# Substitutions in an antibody Fv against an Asp23/Gls24 family protein

The target was an Asp23/Gls24 family envelope stress response protein from Actinomycetes.

Target sequence: MPEPRAQFELEVSHAHAIAEAVQKLNGVAGLDGGRYGSVNLLFPGERVSGMRRPDPRDDRHLQINVRVDISAQPDLYRLAEEIRSTARKACTELDRVDVEFSDAVDGLSAAPSKD

Starting Fv, with the heavy and light chains each numbered sequentially: VH: EVQLVESGGGLVQPGGSLRLSCAASGFTFEVAVMNWVRQAPGKGLEWVGEIYDEANGYTTHYAESVKGRFTISRDDSKNSLYLQMNSLKTEDTAVYYCAREDDKVTGYVIRALGLDPWGQGTTVTVSS VL: DIVMTQTPLSLSVTPGQPASISCKSSQSLVYSSGYNALNWVLQKPGQSPQRLIYEASTRDSGVPDRFSGSGSGTDFTLKISRVEAEDVGVYYCMQAYYYPTFGQGTKLEIK

In silico complex, binder last:
């Protein structure tokens, strides 16, 4: 009996690639682990803050919690689309990426932008 | 001062059950990933399992040698870690240590540095 | 499981002389960040284990500088430049890259 798709397990290297790529986007100040550090993607030996599996049995569905830089005056619909696209380019096995803008900072008063 | 104190060890027959406790103090227990490690008489160290904090769903993992027989739990209101041991075998005879995972946060990454500190241990003997 | 292999399993050392312990892992212990998830742990006679070194080469607070760790990937070494009587015990390497596993231990004794 044929399997519909090969099994995919999200690994820490996928999470790092996604996190690095998303944080380079204009308007993204960082990933946000939430109050009490409740937003984590778990791996043996490491945890990635600001990501989680909305369904722990579905490694193709990822949530990313983003700290937005409001000084960039971003269009949040366009930024969310850009984050989803960037995450899927960094990990092509993903079916669904949920984006939550869970925190905000003013980059002009907090820290200068750097490449 | 960070302290971990195990208790509840004793003599039990094969097939029996025993519950170990680990009392923690001197650190924020409710955010720590906690571990059990054992040492059979005259032997080396063997990891038994871990339990994550509430924020990570109290997720547990076990060594294959104890999976299905041992259960790790915690009570954050009492700063206490537990090990429920069922269907005990003679090869489970050991000193049991609780240990805290030492974590390093760098940006969005939290990596495990190892186990520090360790408790003093409690002895479990499984014998007819 | 990641297999950790220590050599030698026993050392007998004259006080003041150096000691060296090797640890090899069955797979690389390098995090994606470039750090090595390798610990050295000492269990002195009648005591519980205590961590000496983490990330292959970083000494814990209070550990004398005569202890040094080195290596990367799969090959690691603990050196004691001048062994003292208080260094007696069993030394374990331990990996923190995955669910922890330990080497067999190296028993250090004074001649």
């Amino acid at each position: 009996m044929p399997e519909p798709r090969a099994q995919f397990e999200l690994e820490v290297s996928h999470a790092h690639a996604i996190a690095e790529a998303v944080q380079k986007l204009n308007g993204v100040a960082g990933l946000d682990g939430g109050r009490y550090g409740s937003v984590n993607l778990l791996f043996p030996g490491e945890r990635v803050s600001g990501m989680r599996r909305p369904d722990p049995r579905d490694d193709r569905h990822l949530q990313i919690n983003v700290r937005v830089d409001i000084s960039a005056q971003p269009d949040l619909y366009r930024l969310a689309e850009e984050i989803r696209s960037t995450a899927r380019k960094a990990c092509t096995e993903l079916d669904r990426v949920d984006v939550e803008f869970s925190d905000a900072v003013d980059g002009l008063s907090a820290a200068p932008s750097k490449d | 001062e960070v302290q971990l104190v195990e208790s509840g060890g004793g003599l039990v027959q094969p097939g029996g059950s025993l519950r170990l406790s680990c009392a923690a103090s001197g650190f924020t227990f409710e955010v720590a990933v906690m571990n059990w490690v054992r040492q059979a008489p005259g032997k080396g160290l063997e990891w038994v399992g871990e339990i994550y904090d509430e924020a990570n769903g109290y997720t547990t993992h076990y060594a294959e040698s104890v999976k299905g027989r041992f259960t790790i739990s915690r009570d954050d209101s009492k700063n206490s870690l537990y090990l429920q041991m069922n269907s005990l075998k003679t090869e489970d005879t050991a000193v049991y240590y609780c240990a805290r995972e030492d974590d390093k946060v760098t940006g969005y990454v939290i990596r495990a540095l190892g186990l520090d500190p360790w408790g003093q241990g409690t002895t479990v003997t499984v014998s007819s | 499981d990641i297999v950790m292999t220590q050599t030698p399993l026993s050392l007998s050392v004259t006080p003041g002389q150096p000691a060296s312990i090797s640890c090899k892992s069955s797979q690389s212990l390098v995090y994606s960040s470039g750090y090595n998830a390798l610990n050295w742990v000492l269990q002195k006679p009648g005591q519980s284990p205590q961590r000496l070194i983490y990330e292959a080469s970083t000494r814990d607070s209070g550990v004398p500088d005569r202890f040094s760790g080195s290596g990367s990937g799969t090959d690691f070494t603990l050196k004691i430049s001048r062994v003292e009587a208080e260094d007696v015990g069993v030394y374990y390497c331990m990996q923190a890259y995955y669910y922890p596993t330990f080497g067999q231990g190296t028993k250090l004794e004074i001649k």

Every structure and every effect on binding described here was computed, and none was measured in an experiment.

## 1. Light Ser32 to Trp

Changing light Ser32 to Trp was predicted to boost binding. In CDR-L1, the serine had hydrogen-bonded to His16 on a target helix. The tryptophan lay against that histidine instead, while heavy Tyr108 picked up a hydrogen bond to it. The indole probably added buried surface without leaving the histidine short of a polar partner. This mutant became the incumbent.

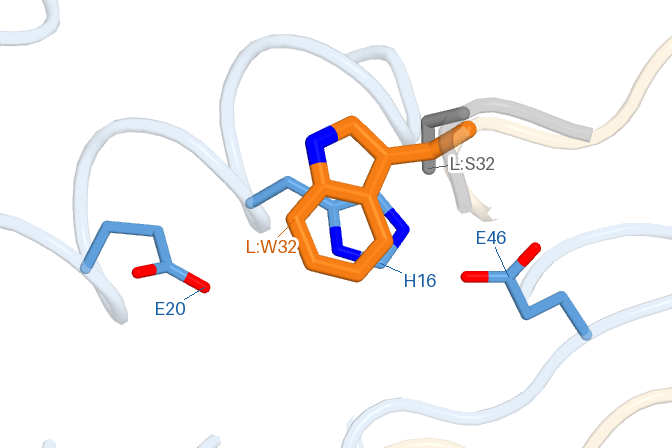
Light Ser32 (gray) to Trp (orange) is shown with target His16, Glu20 and Glu46 (blue). Dashes in these pictures mark polar contacts in a single prediction; a bond that most other predictions lack is treated as absent in the text.

## 2. Heavy Val105 to Gln

With heavy Val105 to Gln, predicted binding was stronger. This CDR-H3 valine had made no consistent contact with the target, whereas glutamine formed a hydrogen bond to Ser49 on a target strand. A longer side chain with an amide tip seems to have reached a partner that valine could not use. The substitution was carried forward.

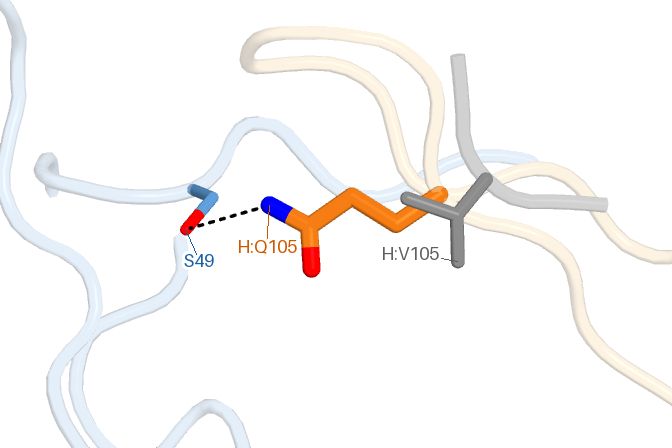
Heavy Val105 to Gln is shown beside target Ser49.

## 3. Heavy Ala112 to Ile

Heavy Ala112 to Ile was predicted to diminish binding sharply. The CDR-H3 alanine sat against Gly45 in a target loop, with a hydrogen bond joining their backbones. Isoleucine kept both interactions, but the salt bridge from heavy Asp103 to target Arg47 disappeared, as did the contacts of heavy Val109 with target Glu46 and light Tyr99 with target Pro44. Extra bulk at so close an approach may have displaced the neighbours, and the incumbent stood.

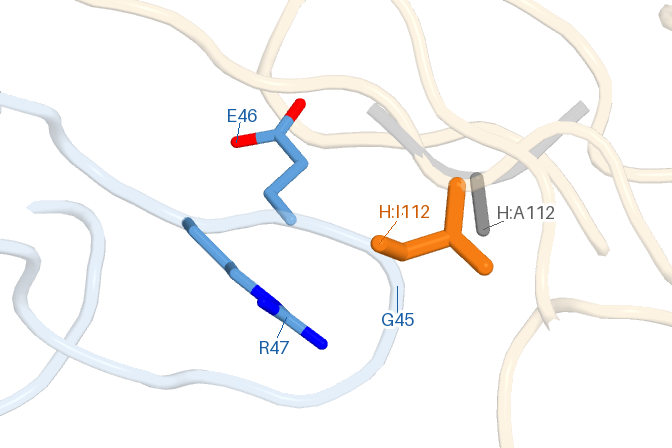
Heavy Ala112 to Ile is shown with target Gly45, Glu46 and Arg47.

## 4. Heavy Ala112 to Leu

Predicted binding was much weaker for heavy Ala112 to Leu. The packing and backbone bond with target Gly45 survived, and some light-chain contacts appeared, but heavy Asn56 lost its hydrogen bond to target Asn40 and light Tyr99 came away from target Pro44. Leucine branches farther from the backbone than isoleucine, so size looked a likelier problem than branching. Alanine was retained.

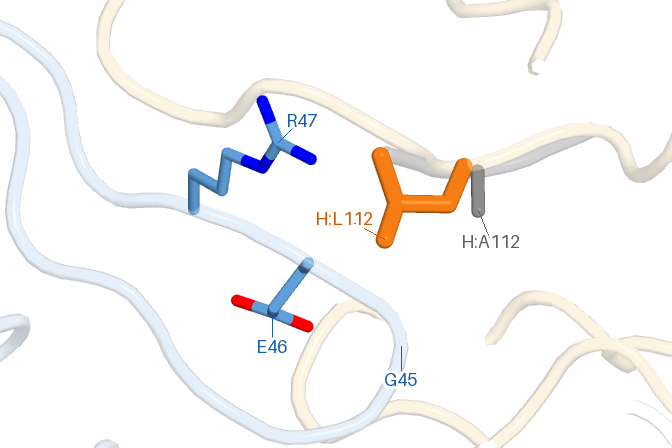
Heavy Ala112 to Leu appears alongside target Gly45, Glu46 and Arg47.

## 5. Light Tyr98 to Leu

The light Tyr98 to Leu mutant had far weaker predicted binding and was set aside. Either residue at this CDR-L3 position touched target Pro44, so no vanished contact accounted for the drop. Proline rings often stack well on aromatic faces, and leucine may have been a poor stand-in for that flat surface.

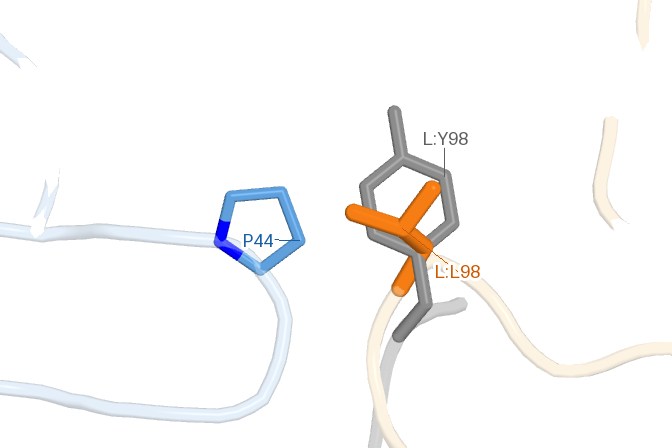
Light Tyr98 to Leu is shown with target Pro44.

## 6. Light Tyr99 to Pro

Light Tyr99 to Pro was predicted to diminish binding. This tyrosine had also rested on target Pro44, while the new proline made no lasting contact. CDR-L1 gained some interactions, but a salt bridge between heavy Glu101 and target Arg47 was lost. Removing the aromatic ring and constraining the CDR-L3 backbone could both have contributed. The incumbent was unchanged.

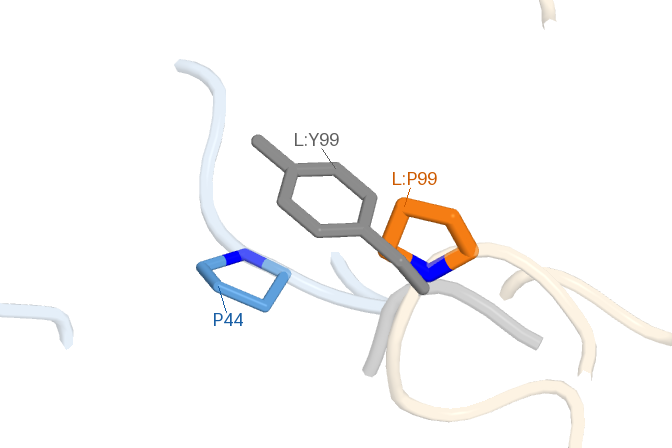
Light Tyr99 to Pro is drawn next to target Pro44.

## 7. Heavy Tyr108 to Gln

Predicted binding became much weaker with heavy Tyr108 to Gln. From CDR-H3, the tyrosine had packed against target His16, Ala19 and Glu20 on the helix and Val48 on the strand, and had hydrogen-bonded to that glutamate. Glutamine preserved only the backbone pairing with target Ser49. The ring apparently filled the space between helix and strand as a slim, flexible amide could not, and tyrosine stayed.

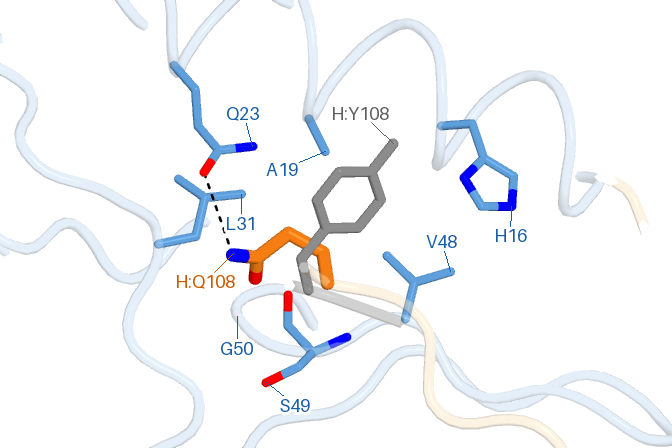
Heavy Tyr108 to Gln is shown among target residues including His16, Ala19, Gln23, Val48 and Ser49.

## 8. Light Tyr98 to Trp

Light Tyr98 to Trp was predicted to diminish binding greatly and was not kept. Tryptophan still met target Pro44, but neighbouring light Tyr99 no longer did, perhaps crowded out by the larger ring. Together with the leucine mutant, this suggested that the site depended on tyrosine's particular shape or its hydroxyl, and that an aromatic ring alone was not enough.

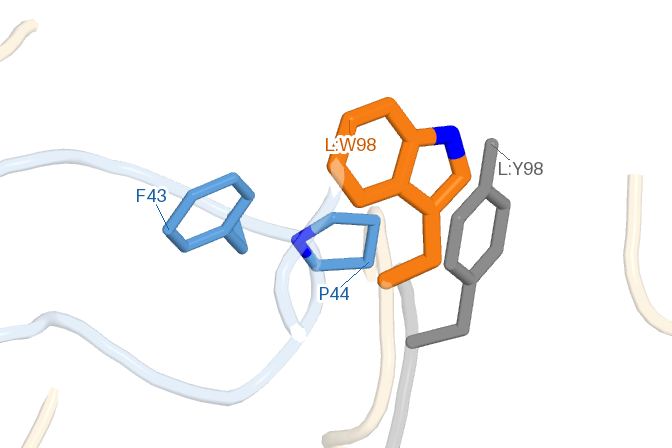
Light Tyr98 to Trp is shown with target Phe43 and Pro44.

## 9. Heavy Asp103 to Phe

For heavy Asp103 to Phe, predicted binding was weaker. The CDR-H3 aspartate had formed a salt bridge with target Arg47. Phenylalanine leaned on the arginine instead, and the bridge from heavy Glu101 went as well. An aromatic ring can pair with a guanidinium group, but here it seemed a poor exchange for complementary charge. The incumbent kept its aspartate.

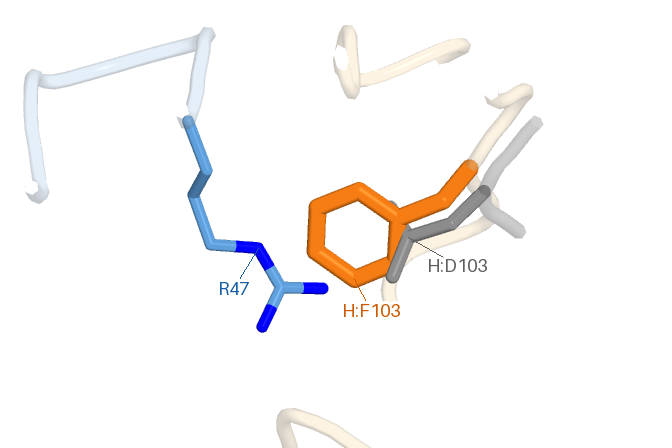
Heavy Asp103 to Phe appears beside target Arg47.

## 10. Light Tyr31 to Asn

Light Tyr31 to Asn was predicted to boost binding. The CDR-L1 tyrosine had only grazed target Gly45 and Glu46, and asparagine merely brushed the glutamate. Elsewhere, heavy Tyr108 gained contact with target Gln23. These small changes did not clearly explain the gain, although a compact polar residue may have fitted more easily beside the target loop. This mutant became the incumbent.

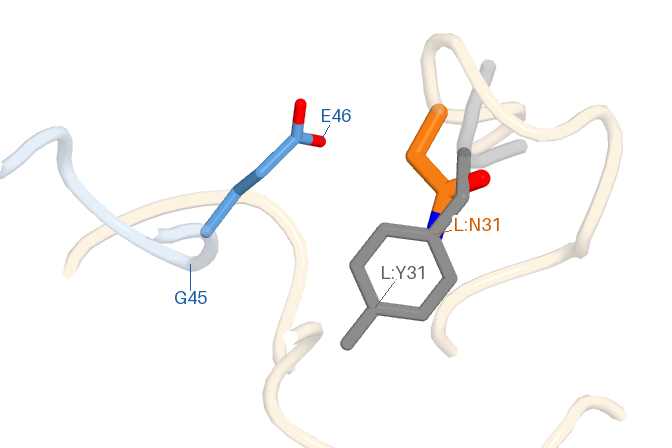
Light Tyr31 to Asn is shown with target Gly45 and Glu46.

## 11. Heavy Ala112 to Val

Heavy Ala112 to Val left predicted binding far weaker. Valine held the same interactions with target Gly45 as alanine, but despite gains elsewhere, heavy Tyr52 lost contact with target Arg47, heavy Asn56 with target Asn40, and heavy Tyr108 with target Leu31. Even this modest enlargement seemed more than the site could accommodate, and alanine remained.

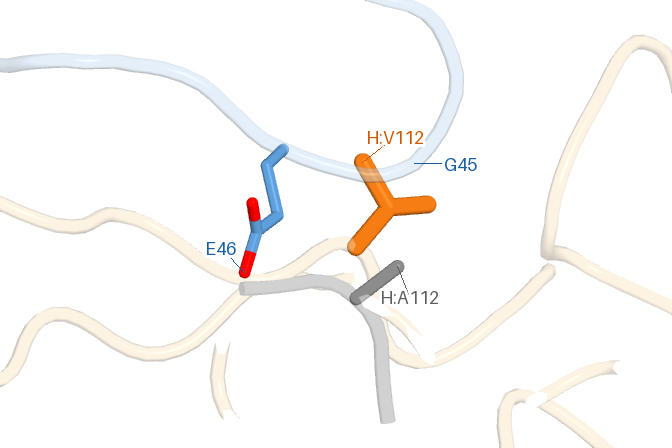
Heavy Ala112 to Val is drawn with target Gly45 and Glu46.

## 12. Light Tyr97 to Gln

Predicted binding was essentially unchanged by light Tyr97 to Gln. Both residues made only glancing contact from CDR-L3 with target Pro44 and Gly45, and heavy Asn56 added some packing against target Asn40. The side chain here appeared to matter much less than that of light Tyr98. The substitution was not carried forward.

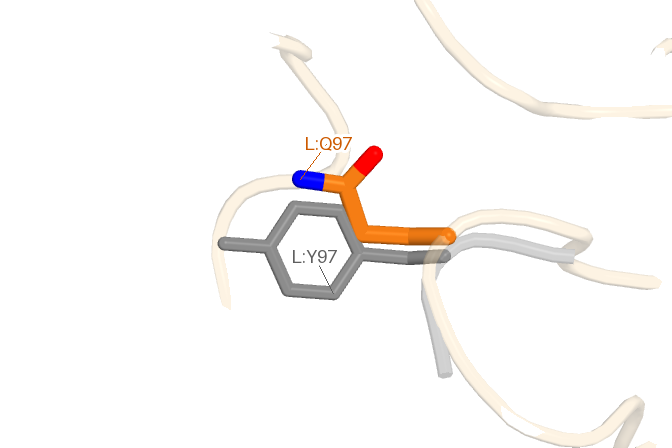
Light Tyr97 to Gln is shown with no target residue near enough to be drawn.

## 13. Light Trp32 to Tyr

Light Trp32 to Tyr was predicted to diminish binding severely. In the incumbent, tryptophan lay against target Ser13 and His16 and also hydrogen-bonded to the histidine. Tyrosine touched both residues and target Val12 but lacked the hydrogen bond, and heavy Tyr108 lost contact with target Leu31. The indole's combination of a broad face and a polar interaction probably suited this helix better, and tryptophan was retained.

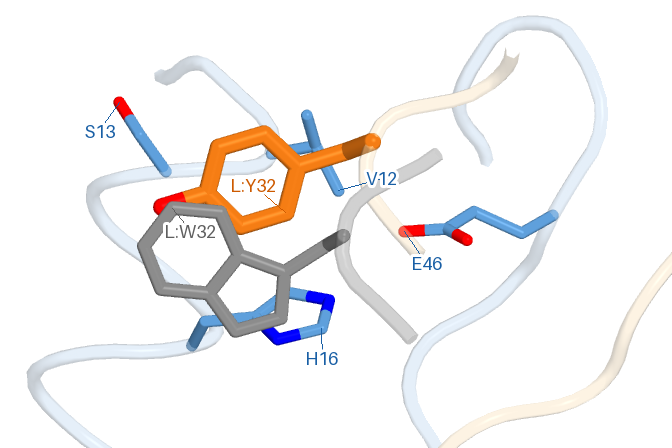
Light Trp32 to Tyr is shown with target Val12, Ser13, His16 and Glu46.

## 14. Heavy Val109 to Ile

The heavy Val109 to Ile mutant had weaker predicted binding. Both side chains packed against target Glu46, and light Ser33 even gained a backbone hydrogen bond to that residue, so the contacts offered no explanation. The position lay between CDR-H3 residues that paired with the target backbone, where an added methyl group may have been awkward. The incumbent stood.

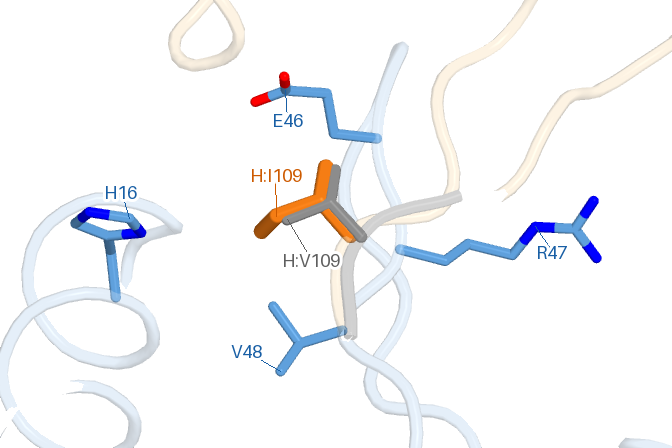
Heavy Val109 to Ile appears with target His16, Glu46, Arg47 and Val48.

## 15. Light Ala37 to Val

With light Ala37 to Val, predicted binding was stronger. The CDR-L1 alanine had no persistent target contact, and valine only just reached target Gly45. Farther away, heavy Thr28 met target Tyr36, heavy Val31 replaced heavy Ala55 against target Ser38, and heavy Asp53 formed a salt bridge with target Arg47. Heavy Tyr52 left that arginine, and heavy Tyr108 left target Leu31. The benefit may therefore have been indirect, through a shift in how the Fv was seated. The substitution was kept.

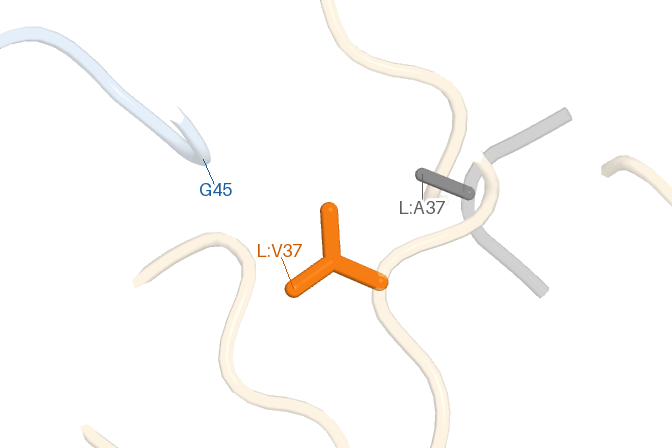
Light Ala37 to Val is shown near target Gly45.

## 16. Heavy Thr28 to Arg

Heavy Thr28 to Arg made little difference to predicted binding. In CDR-H1, threonine and arginine each rested against Tyr36 in a target loop, and the added length and charge found no new partner. The incumbent kept threonine.

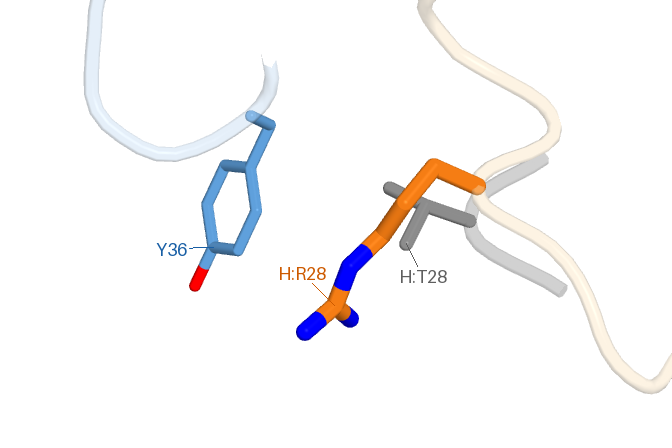
Heavy Thr28 to Arg is shown beside target Tyr36.

## The final design and what the target wanted

The best design was the mutant from trial 15, which combined heavy Val105 to Gln with light Tyr31 to Asn, Ser32 to Trp and Ala37 to Val. Its predicted binding was far stronger than that of the starting Fv, and its interface was modelled with confidence.

Final Fv: VH: EVQLVESGGGLVQPGGSLRLSCAASGFTFEVAVMNWVRQAPGKGLEWVGEIYDEANGYTTHYAESVKGRFTISRDDSKNSLYLQMNSLKTEDTAVYYCAREDDKQTGYVIRALGLDPWGQGTTVTVSS VL: DIVMTQTPLSLSVTPGQPASISCKSSQSLVNWSGYNVLNWVLQKPGQSPQRLIYEASTRDSGVPDRFSGSGSGTDFTLKISRVEAEDVGVYYCMQAYYYPTFGQGTKLEIK

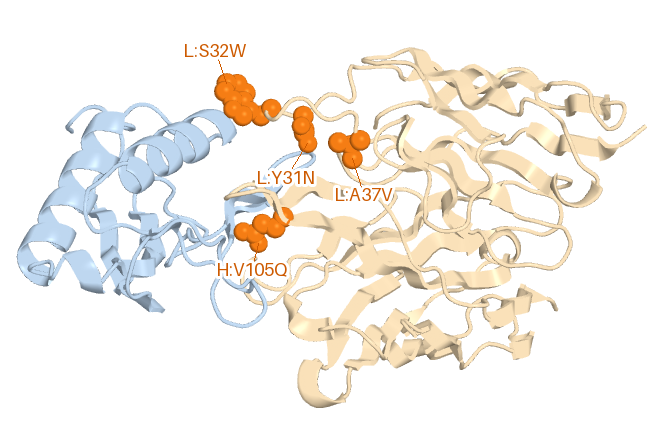
The whole final complex is shown with the target in pale blue, the binder in pale orange and the side chains that differ from the start as orange spheres.

The predictions favored a binder whose CDR-H3 paired its backbone with target Gly45, Arg47 and Ser49, through heavy Ala112, Ile110 and Tyr108 respectively. They favored large aromatics able to hydrogen-bond against the helix around target His16, namely tyrosine at heavy 108 and tryptophan at light 32. Target Pro44 was best served by tyrosine at light 98. Tyrosine also outperformed proline at light 99, although its contact did not persist in the final model.

Around this core, the predictions preferred glutamine at heavy 105 to reach target Ser49, acidic residues near target Arg47, a compact asparagine at light 31 and valine over alanine at light 37. Light 97 and heavy 28 each tolerated the one alternative tried. The changes to avoid were added bulk at heavy 112 or 109, replacement of the key aromatics even by related side chains, and exchange of heavy Asp103 for a hydrophobic ring. Several of those mutants kept their local contacts and still had weaker predicted binding, which suggested that a close fit mattered more than simply touching the target.